Engineer: The target is the addiction module toxin RelE from Bacillota, possibly just one domain of it: MVKIANKFDSSNPLTKEMNELVNKFIAGNSNPGVGSKHLFNGVYELRSRNGARVYYRMVDDTMEILGKSDKNTQQKVIDILMKMYD

The starting nanobody, numbered sequentially along its chain, is: QVQLVESGGRLVQTGGSLRLSCAASGDISSISRMGWFRQAPGKEREFVAAIERYGGSTYYADSVAGRFTISRDNAKNTVALQMNSLKPEDTAIYYCAAWAEISEDTYKFYWGQGTQVTVSS

Backbone model:
Amino acid sequence: MVKIANKFDSSNPLTKEMNELVNKFIAGNSNPGVGSKHLFNGVYELRSRNGARVYYRMVDDTMEILGKSDKNTQQKVIDILMKMYD
Amino acid sequence: QVQLVESGGRLVQTGGSLRLSCAASGDISSISRMGWFRQAPGKEREFVAAIERYGGSTYYADSVAGRFTISRDNAKNTVALQMNSLKPEDTAIYYCAAWAEISEDTYKFYWGQGTQVTVSS
Repeated sequence: MVKIANKFDSSNPLTKEMNELVNKFIAGNSNPGVGSKHLFNGVYELRSRNGARVYYRMVDDTMEILGKSDKNTQQKVIDILMKMYD
Repeated sequence: QVQLVESGGRLVQTGGSLRLSCAASGDISSISRMGWFRQAPGKEREFVAAIERYGGSTYYADSVAGRFTISRDNAKNTVALQMNSLKPEDTAIYYCAAWAEISEDTYKFYWGQGTQVTVSS
């Protein structure tokens, strides 16, 4: 998994939002206003209101978390994922 | 591997009530959440309700909030969906679902075979 910063520990308020993003996805993608953005080659992005980003793919019925970022580190993580999964 | 067995689907009248049940067996120690989805003819499968294994947090689709209640018996690894005030638009195949954390960043989704719920006018 791609993690640009170790600040996604329990002291970071975005850590809670990232967990909530995954929980909403598990609850269902059909909820309006809570969705995934397709990036490339089946890699998707979940976004929160406060800048949390979670990157994932589906392999059959398996969800794999590929990376996490905030708004400021988003492009660095996406660039790495493109090299690994493009 | 996880097996999910649903029961309880049947024909009921509008305004009626129905209770669905789902039992999980197999490698259930990694299951973190169980829940229900439904699929009506000609529509995409949609989320209905889910419950966490720990802490008891519940989640509901807006279309069923206040009418449906999900509950869990951790000792028996079962979940139930109590459906009240049923409407014809609740007619669908209801699927039990389970989410298992296989590793820190990997989640496996398991599905039951479905049970038919039909709500007549």

Analyst: Nothing here is measured; all structures and effects on binding are a model's predictions.

Engineer: What do R33V in the binder's CDR1 and D105L and F109R in its CDR3 do together?

Analyst: They are expected to enhance affinity, and this candidate becomes the parent sequence. R109 gives up phenylalanine's contacts with target I26, M58 and M63, but adds a salt bridge to target D61 and a hydrogen bond to the backbone of N29. V33 trades hydrogen bonding with target N23 for nonpolar contact with I26 and A27. L105 keeps its backbone hydrogen bond and packing with target I65 but loses M1.

The pose also shifts, bringing binder A50 and Y59 against target A27 and binder W99 against target M63, while binder E104 loses its salt bridge to target K3. No single mutation can be credited.

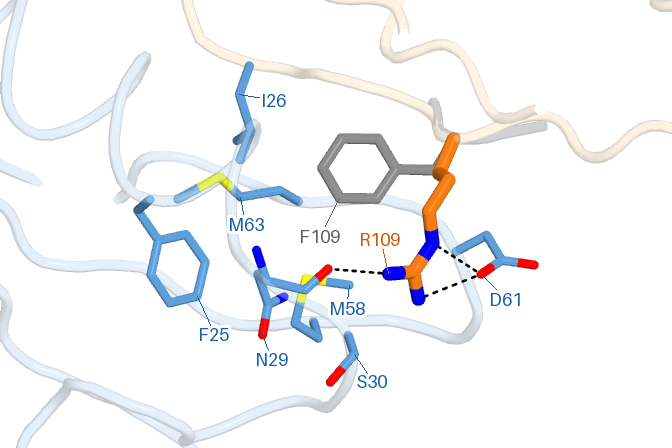
F109R is shown with the old side chain gray, the new one orange and target residues, including I26, N29 and D61, blue. Only one of the repeated predictions is pictured each time, with dashes for its possible hydrogen bonds; the discussion ignores those that don't recur across predictions.

Engineer: What about L105F, T106A and R109T, all in CDR3?

Analyst: That is a large predicted loss, and the binder can no longer be placed reliably. Threonine cannot keep the salt bridge to target D61, and phenylalanine may fit poorly against target I65, but their effects cannot be separated.

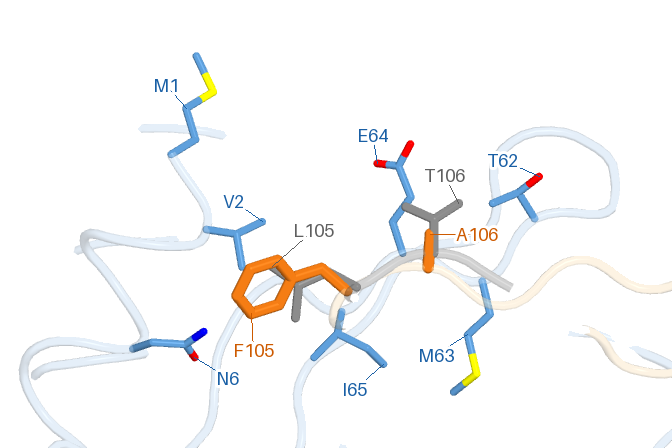
L105F and T106A are shown near target M1, T62, M63, E64 and I65.

Engineer: How does Y59W in CDR2 fare with W99L and Y107W in CDR3?

Analyst: The candidate is predicted to bind far more weakly, with no trustworthy pose. In the parent sequence, W99 lies against target I26, M58 and M63, and Y107 against target V22, I26, M63 and I65. Shrinking one side chain while enlarging the other may spoil the fit to this hydrophobic patch, and W59 could disturb the contact with target A27.

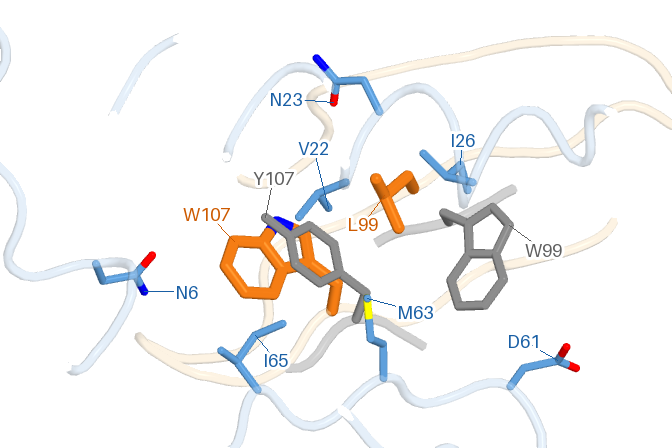
Y107W and W99L appear with target V22, I26, M63 and I65.

Engineer: And Y107G alone?

Analyst: The modelled interface deteriorates sharply, leaving the placement uncertain. Glycine could in principle keep the backbone hydrogen bond to target M63, but it has no side chain to cover the hydrophobic patch and makes the loop more flexible. Either could explain the loss.

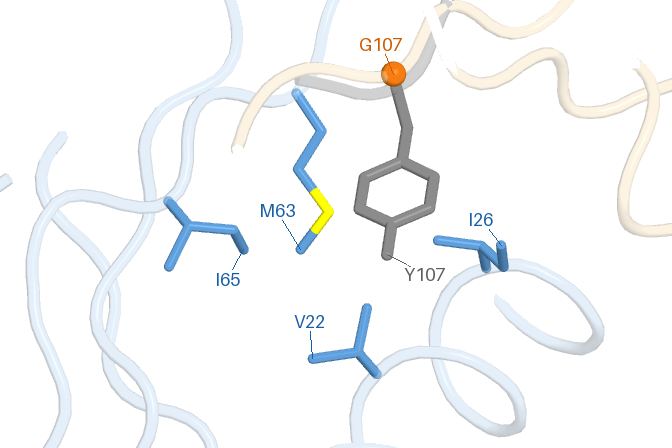
Y107G is drawn beside target V22, I26, M63 and I65.

Engineer: What does R109Q do by itself?

Analyst: It is expected to reduce affinity greatly, and no dependable pose emerges. Glutamine is fairly long and can form hydrogen bonds, but it is neutral. That suggests arginine's positive charge matters beside the acidic target residue D61.

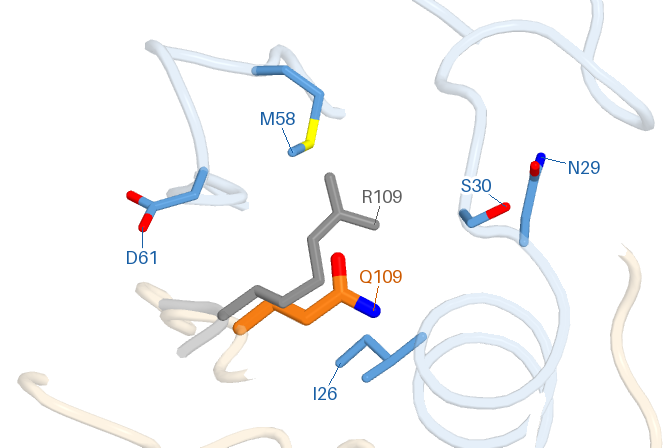
R109Q is shown with target I26, N29, S30, M58 and D61.

Engineer: Suppose A50I in CDR2 is combined with T106P and R109S.

Analyst: Much weaker binding is predicted, with the complex left unresolved. Serine removes the charge facing target D61, and isoleucine may crowd target A27, where alanine fits. Proline could also distort the stretch of CDR3 whose backbone pairs with target M63 and I65.

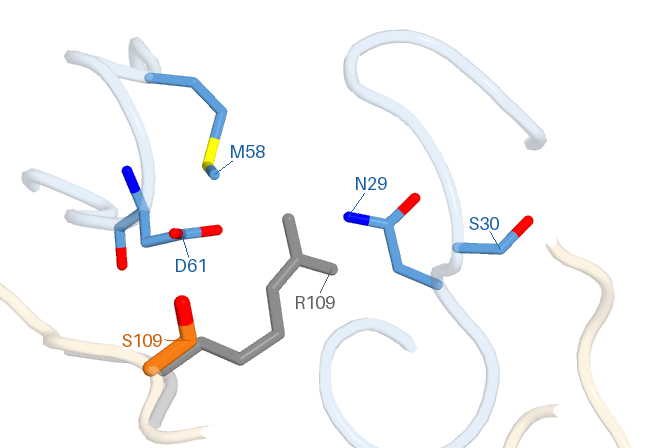
R109S is laid onto the parent sequence's pose, near target N29, S30, M58 and D61.

Engineer: What happens with Y59F in CDR2 plus K108Y in CDR3?

Analyst: The predicted loss is large, and the binder's position is unclear. Y59, which rests on target A27, loses only its hydroxyl, while K108 merely grazes target D61 and T62. Those contacts do not explain so large an effect.

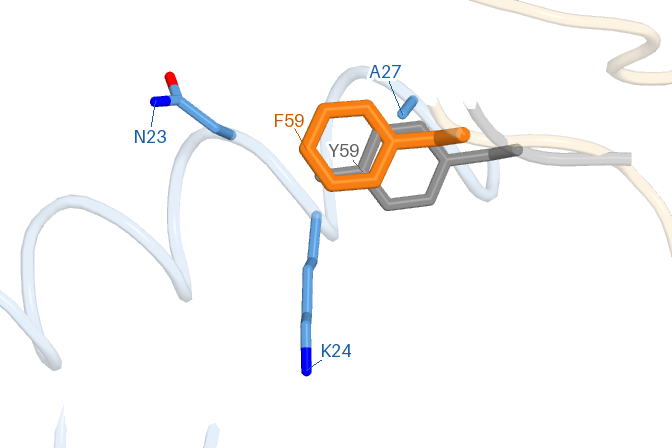
Y59F appears beside target N23, K24 and A27.

Engineer: And Y59R with R109T?

Analyst: This candidate is predicted to bind more weakly. R59 only skims target N23, K24 and A27, and T109 retains just the backbone hydrogen bond to target D61. In the shifted pose, binder V33 leaves target A27, binder Y107 leaves target V22, and binder W99 loses its hydrogen bond to the backbone of target I26. The disruption thus reaches beyond the mutated positions.

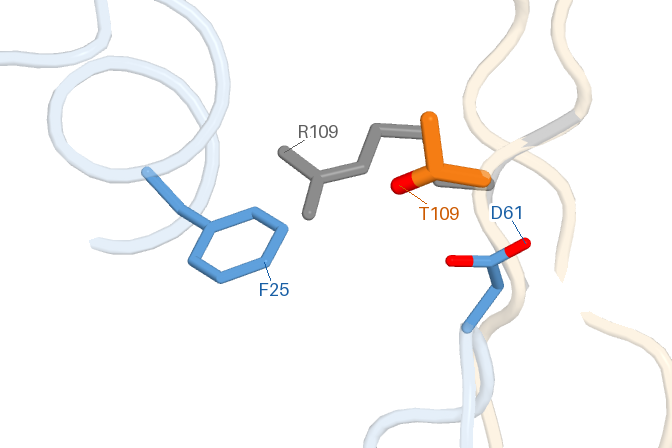
R109T is shown near target F25 and D61, with the old binder laid onto the new pose.

Engineer: What comes of S32G in CDR1 with K108F and R109N?

Analyst: They are expected to reduce affinity severely, and there is no reliable structure to inspect. Binder S32 and K108 have only marginal contact with the target, so losing R109's charge beside target D61 is a likely cause, though the other mutations may contribute.

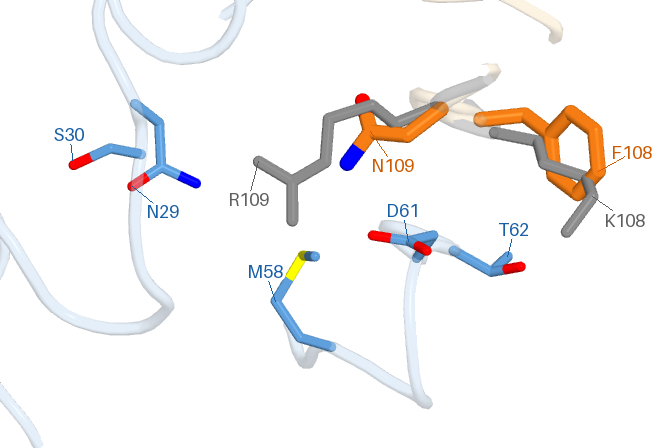
R109N and K108F are laid onto the parent sequence's pose, near target N29, D61 and T62.

Engineer: How about R109L alone?

Analyst: It is a predicted loss, milder than with glutamine, though again without a credible pose. Leucine's side chain can supply neither the salt bridge to target D61 nor the hydrogen bond to target N29, and nonpolar bulk apparently does not fully compensate.

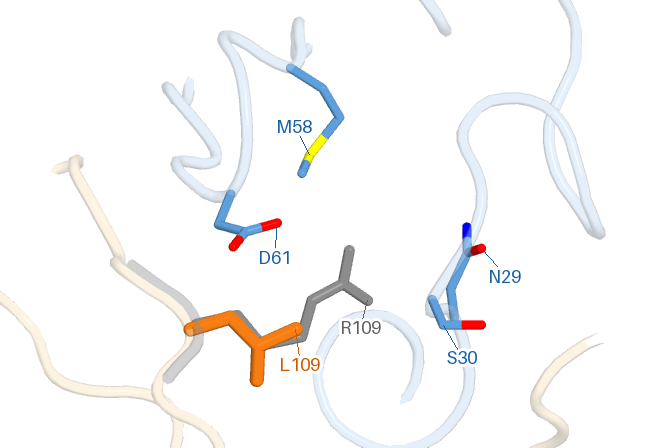
R109L is drawn with target N29, S30, M58 and D61.

Engineer: What about L105N with R109K?

Analyst: Predicted affinity is essentially unchanged, so the parent sequence stays. N105 keeps the backbone hydrogen bond to target I65 and touches both it and M1. K109 keeps the backbone bond and packing with target D61, though no salt bridge is modelled. Binder V33 and E52 gain contact with target N23, while binder Y107 loses its packing against target M63. Lysine's tolerance suggests that a long, positive side chain may be enough.

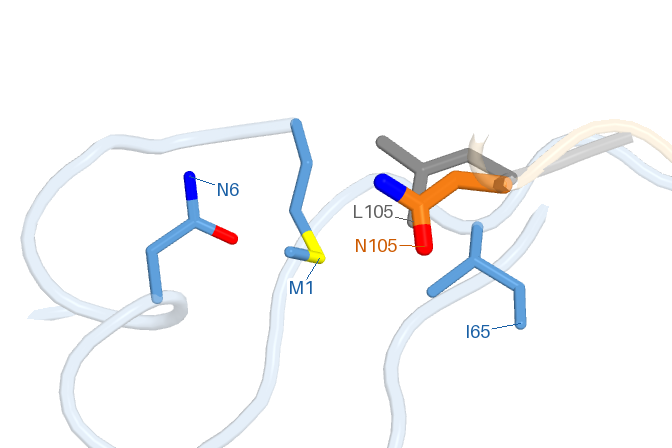
L105N is shown beside target M1, N6 and I65.

Engineer: What is the effect of L105I, T106A and R109G?

Analyst: The modelled interface deteriorates badly, and the binder has no well-defined position. Glycine removes the whole side chain that reaches target N29 and D61, consistent with the other losses at 109. The branched I105 might also sit differently against target I65, and A106 may contribute too.

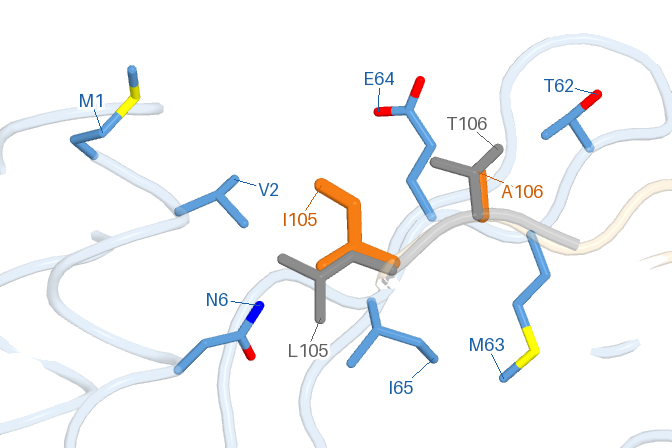
L105I and T106A appear near target M1, T62, M63, E64 and I65.

Engineer: What does T106I do alone?

Analyst: The modelled interface improves, and T106I joins the parent sequence. The contacts do not show why: threonine brushes target T62, M63 and E64, isoleucine brushes T62 and M63, and binder Y107 loses its packing against target M63. Isoleucine may favor the extended backbone that pairs with the target's strand, but that is an inference.

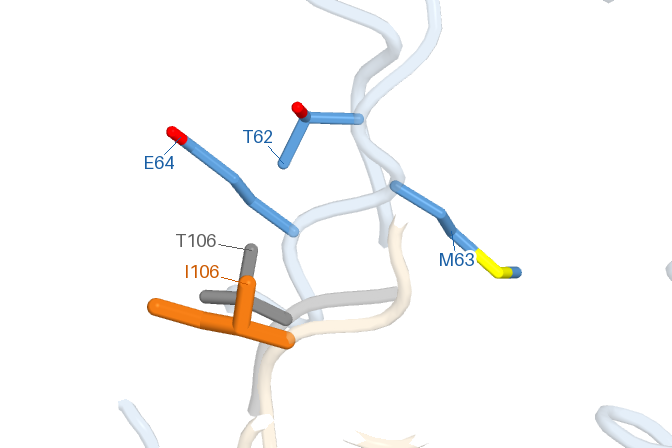
T106I is drawn beside target T62, M63 and E64.

Engineer: How does A50G fare with Y107L?

Analyst: This candidate is predicted to bind more tightly, and both mutations enter the parent sequence. Where tyrosine lies against target V22 and I26, leucine meets V22, M63 and I65, keeping the backbone hydrogen bond to M63. Its smaller, flexible side chain may suit this hydrophobic patch better. G50 is left with only faint contact with target A27, while binder Y59 gains contact with target G28. Neither mutation is tried alone, so the gain belongs to the pair.

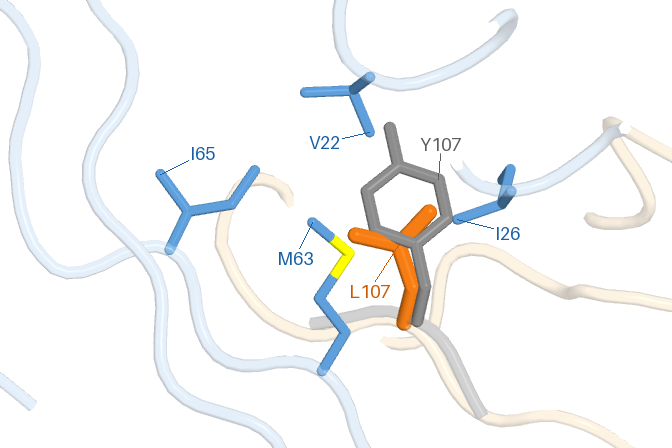
Y107L is shown with target V22, I26, M63 and I65.

Engineer: And G50Y with I106F?

Analyst: A large loss is predicted, with no convincing arrangement of the complex. Position 50 faces target A27, where alanine is already big enough to make contact, so tyrosine may not have room. I106 only grazes target T62 and M63, but a ring there could disturb the paired backbones. Either mutation could be responsible.

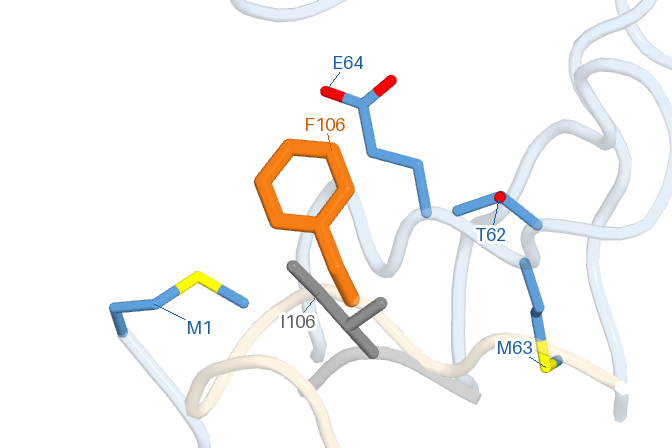
I106F appears beside target M1, T62, M63 and E64.

Engineer: What does L107I do by itself?

Analyst: Expected affinity is about the same, and the parent sequence keeps leucine. Isoleucine retains the backbone hydrogen bond and packing with target M63 but gives up V22 and I65, and binder W99 loses its packing against target M63. Those particular contacts seem dispensable when a similar hydrophobic side chain occupies the site.

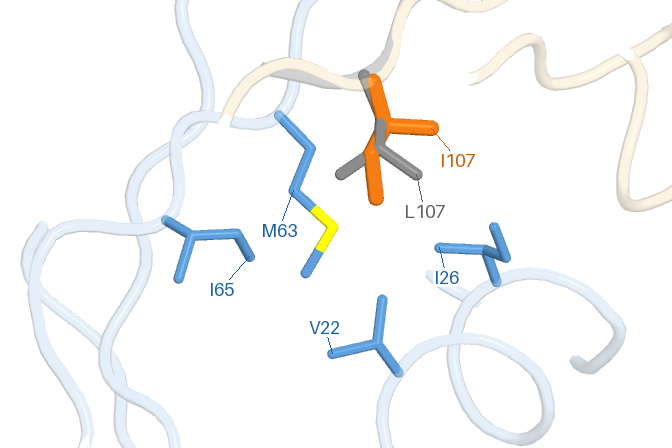
L107I is drawn with target V22, I26, M63 and I65.

Engineer: Which design is best overall?

Analyst: The one carrying R33V, A50G, D105L, T106I, Y107L and F109R. It is predicted to bind far more tightly than the starting nanobody, with a confidently modelled interface. Its sequence is: QVQLVESGGRLVQTGGSLRLSCAASGDISSISVMGWFRQAPGKEREFVAGIERYGGSTYYADSVAGRFTISRDNAKNTVALQMNSLKPEDTAIYYCAAWAEISELILKRYWGQGTQVTVSS

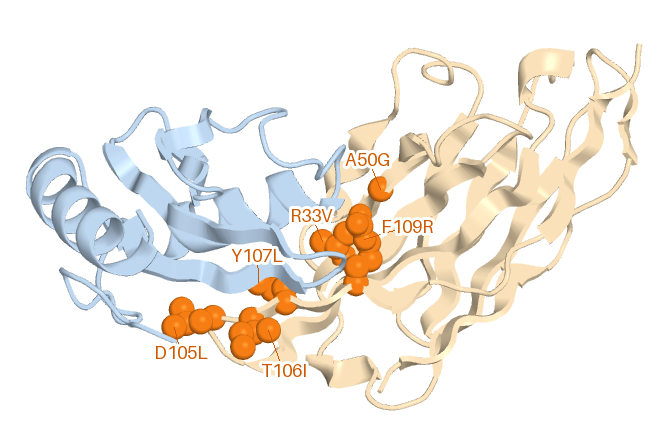
The whole final complex is shown with the target pale blue, the binder pale orange and side chains that differ from the start as orange spheres.

Engineer: What does this target want from a binder?

Analyst: The predictions favor a CDR3 that runs along the target's strand, with binder positions 105, 107 and 109 making backbone hydrogen bonds to target I65, M63 and D61. Binder W99 and a leucine or isoleucine at 107 cover the hydrophobic patch around target I26 and M63. Position 109 does best with a long, positive side chain beside target D61, arginine or possibly lysine. Isoleucine is preferred to threonine at 106, while 105 appears to accept leucine or asparagine.

Around the end of the target's helix, binder V33, F47 and Y59 lie against target A27, and a small residue at binder position 50 seems to leave them room.

The clearest things to avoid are glycine at 107 and a neutral replacement for R109. Bulky residues at 50, proline or phenylalanine at 106, and replacements for W99 or Y59 also accompany predicted losses, though only in combination with other mutations.